The target is a type II toxin-antitoxin system mRNA interferase toxin of the RelE/StbE family, from the TACK group.

Target sequence: MPYRAAFTRSFLRELKKLPDDVKSQVLEAINDILANPFSGVKLRGELEGYWRWRVGKYRIIYLIDRESQIVVFLDVGSRKAIYE

Starting minibinder sequence: MSYKEKVAKMSPEEKIEFARELMKELIMAAIDVLTGEIPILHLSPDLTPIVELPNKSEEEVKELAERLAKKLKAKVKKIEKKGNSFEVEFEIEN

Predicted structure:
């Protein structure tokens, strides 16, 4: 796998809170993102430079550091307006 | 058969599936143990878990490594200092 995963404190805390079935789906999505992070949705406006990946009613917000080959997982949750 | 021999015999497709499962186990161990800094999680080419822990003392790293090893049912293989981080590699026994 070419990309390594960095996790913020916020992401780990939110991931831990998720119901088990959602947590499993998010773990699969993390693997999918690491395999091809550019296949997610690049955000615009105030969230320019961030990426989004949908998991049911939840969303993963992440950054791609192409030079270091790291995906930074910033947050996971059901609220999109909070990421301004 | 040793873990290393088992991995070496896997087809490319088997390695991908095994790596995906192992990465999920590593993340689950991390959410139970790591609550502070931004850890970097990945796998070695031999499919052993690696965790990079920035901005921690050697004593903190040794404690966290043992807690992670317990969650992973593994042993700490080595701890190396790399700049402002420590890299911890684990050895899976099964």
């Amino acid at each position: 796998m070419p990309y390594r995963a960095a996790f913020t404190r916020s992401f780990l805390r939110e991931l831990k809170k998720l119901p088990d079935d959602v947590k499993s789906q998010v773990l699969e999505a993390i693997n999918d993102i690491l395999a091809n992070p550019f296949s997610g949705v690049k955000l615009r406006g105030e969230l320019e430079g961030y990426w989004r990946w949908r998991v049911g009613k939840y969303r993963i917000i992440y950054l791609i550091d192409r030079e270091s080959q790291i995906v930074v997982f910033l947050d996971v949750g059901s609220r999109k307006a909070i990421y301004e | 058969m040793s873990y290393k021999e088992k991995v070496a015999k896997m087809s490319p497709e088997e390695k991908i599936e095994f790596a995906r499962e192992l990465m999920k186990e590593l993340i689950m161990a991390a959410i139970d143990v790591l609550t502070g800094e931004i850890p970097i999680l990945h796998l070695s080419p031999d499919l052993t878990p690696i965790v990079e822990l920035p901005n921690k003392s050697e004593e903190e790293v040794k404690e966290l490594a043992e807690r992670l090893a317990k969650k992973l049912k593994a042993k700490v293989k080595k701890i190396e200092k790399k700049g402002n981080s420590f890299e911890v590699e684990f050895e899976i026994e099964n």

Every structure and binding verdict here is a prediction, computed from a modelled interface rather than measured.

Trial 1. Would swapping the starting binder for its p.Asp32Ser variant improve binding to the target?

Prediction: No, a large setback. Binder Asp32, in helix 2, only grazes target Lys16, and serine makes no lasting contact. Losing a negative charge near that lysine may matter, but so faint a contact hardly explains the size of the drop.

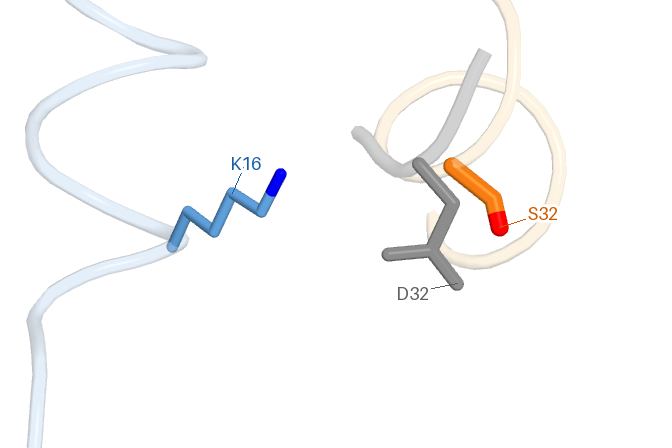
The p.Asp32Ser replacement beside target Lys16, with the old side chain gray, the new one orange and the target blue. Throughout, dashed lines are the polar contacts of just the one model drawn; some don't hold up in repeat predictions, and the text doesn't count them.

Trial 2. What's the verdict on p.Ile40Val?

Prediction: Neutral, with binding expected to stay about the same. In binder strand 1, valine rests against target Arg4 and Ala6 just as isoleucine does, so the extra carbon seems dispensable. The starting design remains the running best.

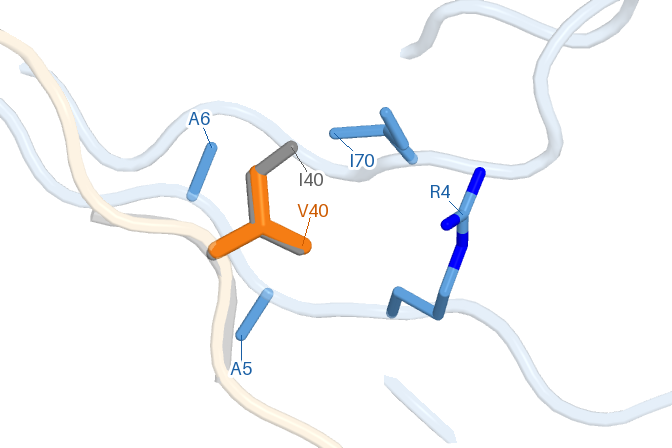
The p.Ile40Val replacement with target Arg4, Ala5, Ala6 and Ile70.

Trial 3. Is p.Ile31Val an upgrade?

Prediction: Yes, an upgrade, and it becomes the running best. The smaller side chain in binder helix 2 keeps its contacts with target Leu15 and Lys16. Elsewhere, binder Met23 gains contact with target Leu34, while binder Ile38 loses target Thr8. Trimming position 31 may let the helix settle more comfortably against the target.

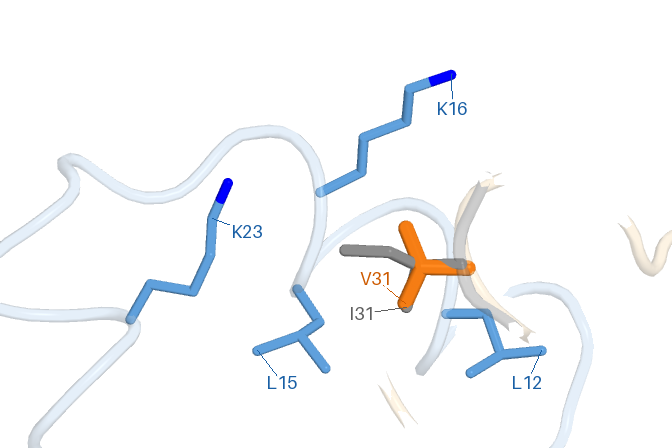
The p.Ile31Val replacement with target Leu12, Leu15, Lys16 and Lys23.

Trial 4. Should p.Lys24Val with p.Gly36Tyr and p.Leu41Val be considered a gain-of-binding variant?

Prediction: No, modelled binding falls sharply. In the running best, binder Lys24 lies against target Leu27 and forms a salt bridge with target Glu28. Binder Gly36 skims target Arg9, and binder Leu41 touches target Phe7 while hydrogen bonding to the backbone of target Ala5. The variant cannot be placed reliably on the target. Removing the salt bridge is one plausible cause among the three changes.

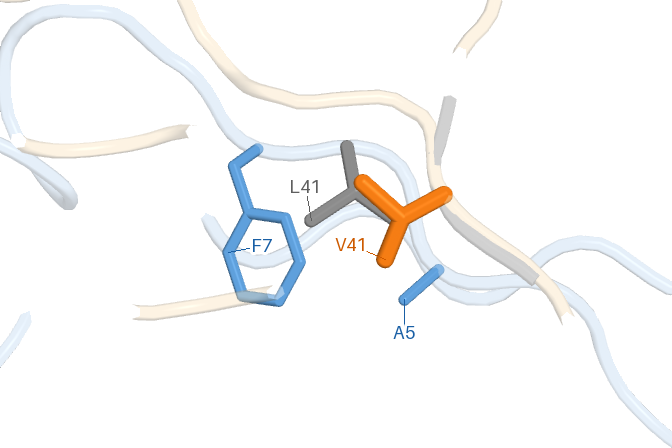
The p.Leu41Val replacement with target Ala5 and Phe7, the variant overlaid on the earlier design's pose.

Trial 5. Would trading the running best for the p.Thr35Pro variant improve the binder?

Prediction: No, a setback. Neither residue holds a steady target contact from this binder loop. Nearby, binder Gly36 gains a backbone hydrogen bond to target Arg9 and binder Pro39 meets target Leu12, but binder Ile38 loses target Ala6. Proline's restricted backbone may reshape the loop at a cost the new contacts do not repay.

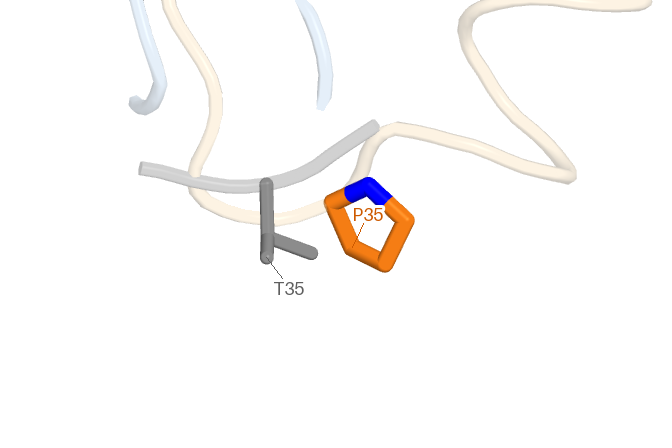
The p.Thr35Pro replacement, with no target residue near enough to draw.

Trial 6. What's the verdict on p.Lys24Asp, p.Ile38Leu and p.Leu41Trp together?

Prediction: Unfavourable, with much weaker binding expected. Beforehand, binder Lys24 pairs with target Glu28, and binder Ile38 and Leu41 both lean on target Phe7. Afterwards, no dependable arrangement emerges. Aspartate could repel the glutamate and tryptophan could crowd the phenylalanine, though the trial does not separate these effects.

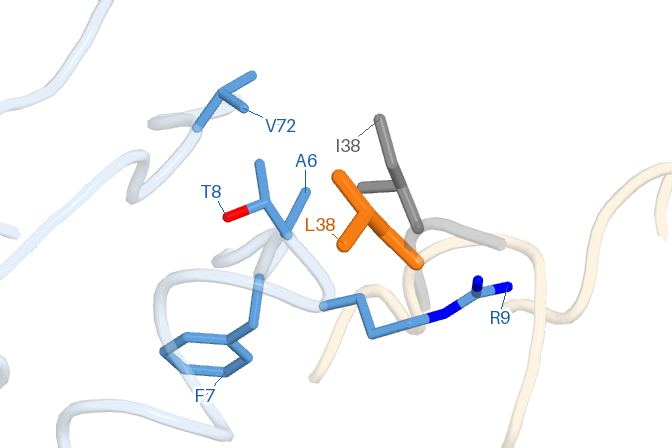
The p.Ile38Leu replacement with target Ala6, Phe7, Thr8, Arg9 and Val72.

Trial 7. Is p.Arg20Glu with p.His42Lys an upgrade?

Prediction: No, a large downgrade. Binder Arg20, in helix 2, forms salt bridges with target Glu28 and Asp32 and a backbone hydrogen bond with target Asn31. Binder His42, in strand 1, sits against target Arg4. The variant's placement is uncertain, but both replacements would bring like charges together, so either could contribute.

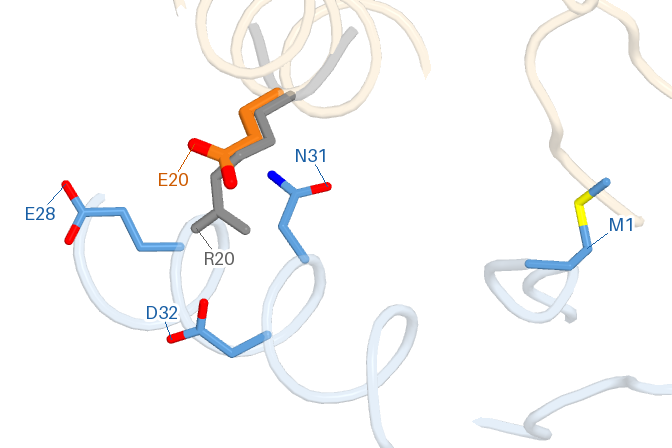
The p.Arg20Glu replacement with target Met1, Glu28, Asn31 and Asp32.

Trial 8. Does p.Leu41Ile count as a gain-of-binding variant?

Prediction: No, it is expected to lose binding. Binder residue 41 keeps both its backbone hydrogen bond with target Ala5 and its contact with target Phe7, yet binder Met23 slips off target Leu34. Isoleucine branches closer to the backbone than leucine, which may shift how the binder sits.

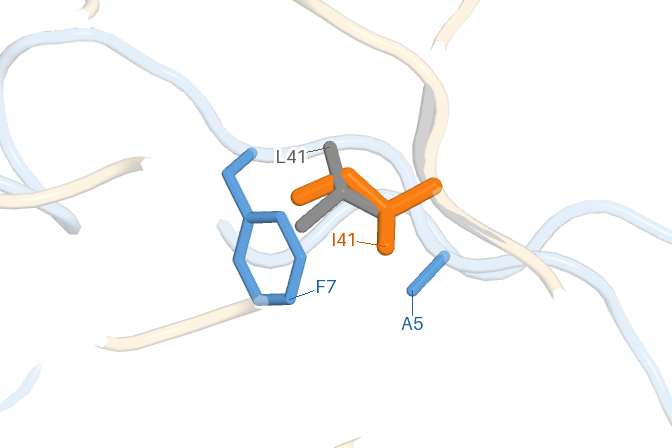
The p.Leu41Ile replacement with target Ala5 and Phe7.

Trial 9. Would switching to the p.Glu17Lys variant improve on the running best?

Prediction: No, a setback. This reverses a charge in binder helix 2, where neither glutamate nor lysine touches the target consistently. The contacts do not explain the result.

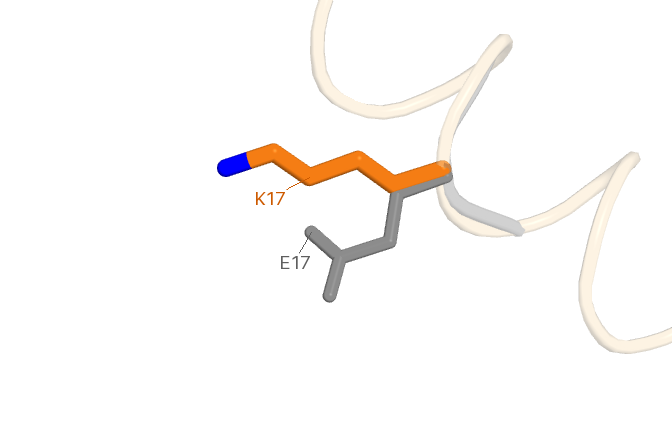
The p.Glu17Lys replacement, with no target residue within drawing range.

Trial 10. What's the verdict on combining p.Met23Gly, p.Lys24Arg and p.Glu37Phe?

Prediction: Unfavourable, with far weaker computed binding. In the running best, binder Met23 contacts target Leu34, binder Lys24 bridges to target Glu28, and binder Glu37 brushes target Phe7. The variant finds no convincing fit. Arginine preserves the positive charge, whereas glycine removes a hydrophobic side chain and may loosen helix 2, but no single replacement can be blamed.

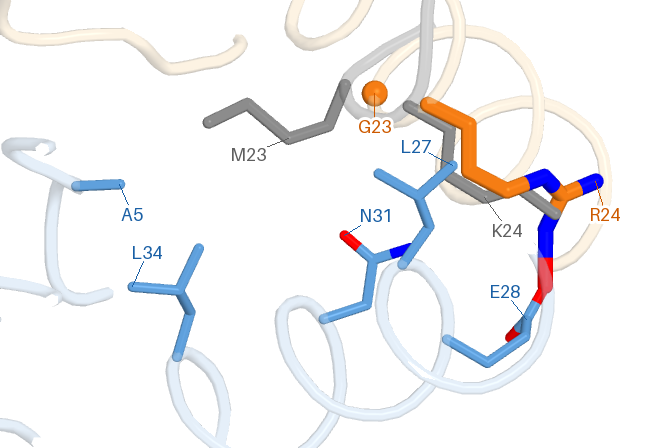
The p.Lys24Arg and p.Met23Gly replacements with target Ala5, Leu27, Glu28, Asn31 and Leu34.

Trial 11. Is p.Ile27Phe with p.Glu52Asp an upgrade?

Prediction: No, a steep downgrade. Binder Ile27, in helix 2, nestles among target Phe7, Leu27 and Ile30, while binder Glu52, in strand 2, forms a salt bridge with target Arg4. The new complex is too uncertain to assign contacts. Phenylalanine may overfill the hydrophobic site, and the shorter aspartate may struggle to reach the arginine.

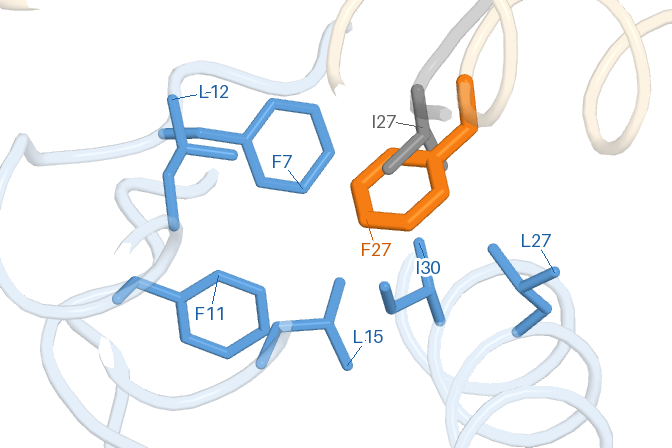
The p.Ile27Phe replacement with target Phe7, Phe11, Leu12, Leu15, Leu27 and Ile30.

Trial 12. Should p.Ala30Ser with p.Leu34Ser and p.His42Phe be considered a gain-of-binding variant?

Prediction: No, modelled binding is about level, and the running best stays. Binder Ala30 and Leu34 only graze target Leu12; serine keeps that touch at position 30 and loses it at 34. Binder Phe42 lies against target Arg4 as histidine does, suggesting that either flat ring can serve there.

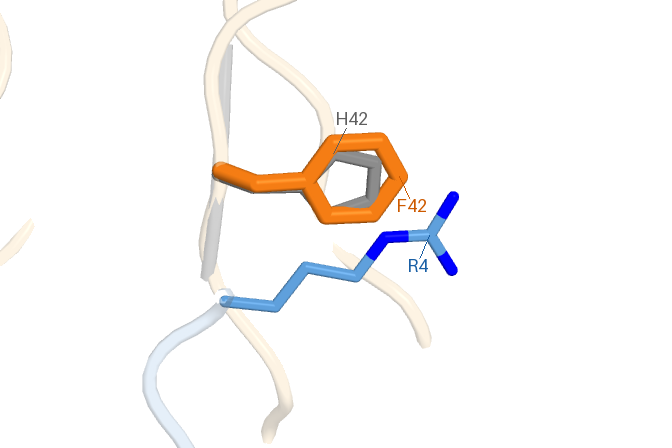
The p.His42Phe replacement with target Arg4.

Trial 13. Would swapping the running best for a variant with p.Ile38Trp and p.Ile40Tyr improve the binder?

Prediction: Yes, an improvement, and both replacements are carried forward. Binder loop residue 38 moves its contacts from target Ala6 and Phe7 to target Thr8 and Arg9. Binder residue 40 keeps target Ala6 and exchanges target Arg4 for Ile70, while binder Pro39 gains target Leu12. The larger rings may cover this surface better, although their separate contributions are unknown.

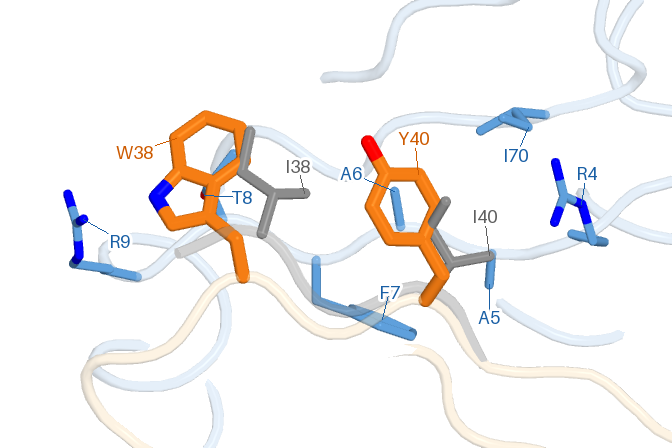
The p.Ile40Tyr and p.Ile38Trp replacements with target Arg4 through Arg9 and Ile70.

Trial 14. What's the verdict on p.Met23Tyr with p.Pro39Trp?

Prediction: Unfavourable, with much weaker binding expected. Binder Met23 by now only skims target Ala5, Asn31 and Leu34, and tyrosine makes fuller contact with that leucine. Binder Trp39 retains proline's backbone hydrogen bond with target Phe7 and contact with target Leu12, and also presses against that phenylalanine. Binder Trp38 trades target Arg9 for Val72, and binder Val31 loses target Leu15. The added bulk may gain local contacts by displacing its neighbours.

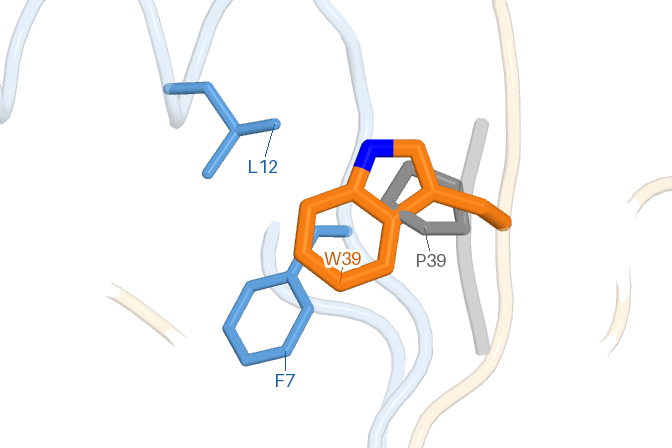
The p.Pro39Trp replacement with target Phe7 and Leu12.

Trial 15. Is p.Thr35Pro an upgrade on the present running best?

Prediction: No, a large downgrade. Binder Thr35 now rests against target Arg13. Proline gives up that contact for a faint touch on target Arg9, and binder Trp38 loses its hold on the same Arg9. As in trial 5, proline may force an unhelpful loop shape.

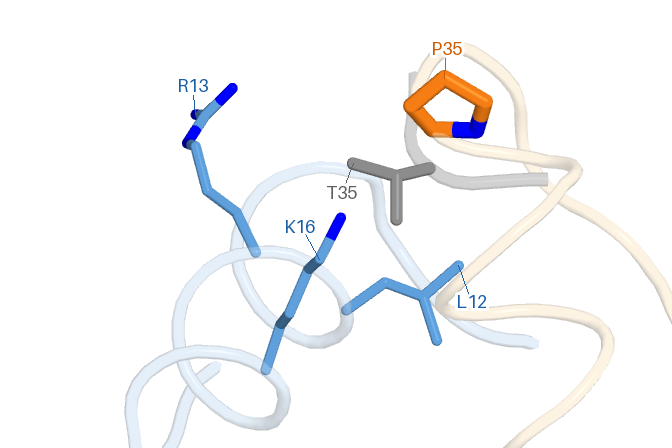
The p.Thr35Pro replacement with target Leu12, Arg13 and Lys16.

Trial 16. Do p.Ala19Gly, p.Met23Phe and p.Trp38Ser together make a gain-of-binding variant?

Prediction: Yes, it gains computed binding and becomes the running best. Binder Phe23 settles against target Met1, Ala5 and Leu34, where methionine makes only glancing contacts. Binder residue 19 has no steady target contact before or after, and binder Ser38 merely brushes target Phe7, Thr8 and Arg9, giving up tryptophan's packing. The contacts point to phenylalanine as a possible cause, but this trial does not isolate it.

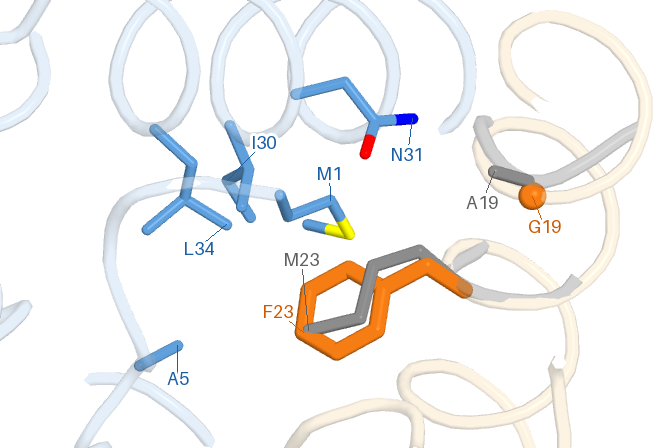
The p.Met23Phe and p.Ala19Gly replacements with target Met1, Ala5, Ile30, Asn31 and Leu34.

Trial 17. Would exchanging the running best for the p.Phe23Ile variant improve the binder?

Prediction: No, a setback. Isoleucine loses the contacts with target Met1, Ala5 and Leu34 and scarcely reaches target Asn31. This single replacement supports the idea that phenylalanine's length and broad nonpolar face suit binder position 23.

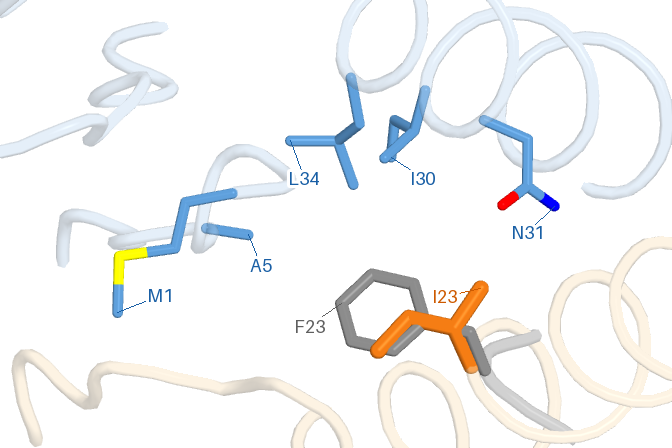
The p.Phe23Ile replacement with target Met1, Ala5, Ile30, Asn31 and Leu34.

Trial 18. What's the verdict on p.Phe23Ser, p.Lys24Met and p.Glu37Met together?

Prediction: Unfavourable, with far weaker modelled binding. Binder residues 23 and 24 lose all steady target contact, including the ring's hydrophobic packing and the salt bridge to target Glu28. Binder residue 37 goes from grazing target Phe7, Thr8, Arg9 and Leu12 to grazing only that arginine. Removing neighbouring anchors from helix 2 probably accounts for much of the loss.

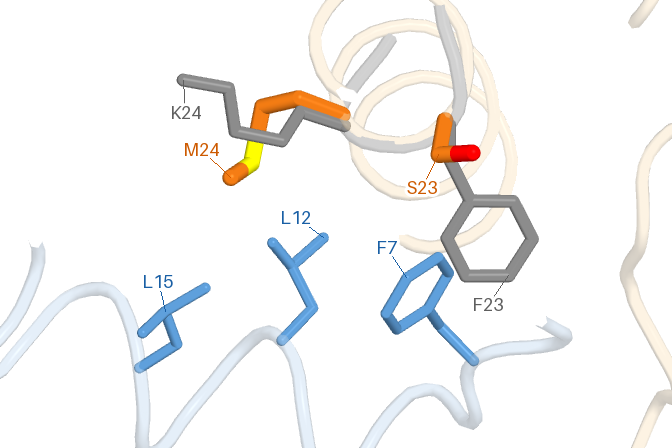
The p.Lys24Met and p.Phe23Ser replacements with target Phe7, Leu12 and Leu15, the old binder overlaid on the new pose.

The overall best is the design from trial 16, predicted to bind far better than the start, with a confidently modelled interface. Relative to the start, it carries p.Ala19Gly, p.Met23Phe, p.Ile31Val, p.Ile38Ser and p.Ile40Tyr.

Final sequence: MSYKEKVAKMSPEEKIEFGRELFKELIMAAVDVLTGESPYLHLSPDLTPIVELPNKSEEEVKELAERLAKKLKAKVKKIEKKGNSFEVEFEIEN

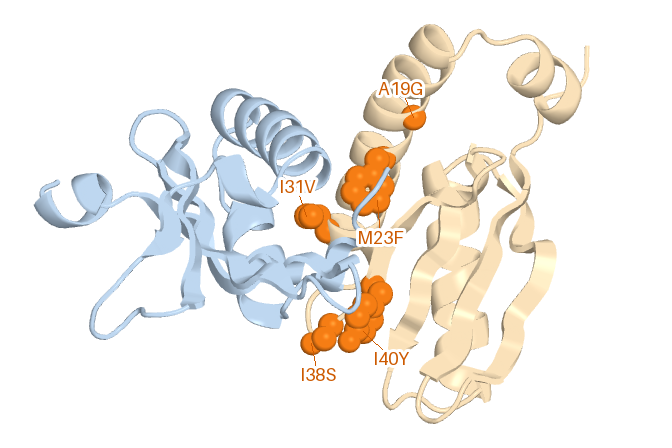
The whole final complex, with the target pale blue, the binder pale orange and side chains that differ from the start as orange spheres.

The predictions favour a binder whose helix 2 offers a closely fitted hydrophobic face. Binder Phe23 covers target Met1, Ala5 and Leu34, and binder Ile27 fits among target Phe7, Leu27 and Ile30. Binder Met28 meets target Lys23 and Leu27, while a compact valine at binder position 31 suits target Leu15 and Lys16. Beside this face, the models favour positive charge, with binder Arg20 pairing with target Glu28 and Asp32, and binder Lys24 with target Glu28.

They also favour keeping the backbone hydrogen bonds from binder Pro39 and Leu41 to target Phe7 and Ala5, with leucine preferred over isoleucine at position 41. Binder Tyr40 reaches target Ala6 and Ile70, though its benefit is seen only alongside another replacement. A ring at binder position 42 appears to suit target Arg4, and binder position 38 seems to accept very different sizes.

On the binder, single replacements argue against proline at 35, serine at 32, lysine at 17 and isoleucine at 23. Combined replacements suggest, less certainly, avoiding loss of positive charge at 20 or 24, tiny residues at 23, and bulky aromatic side chains at 27, 39 or 41.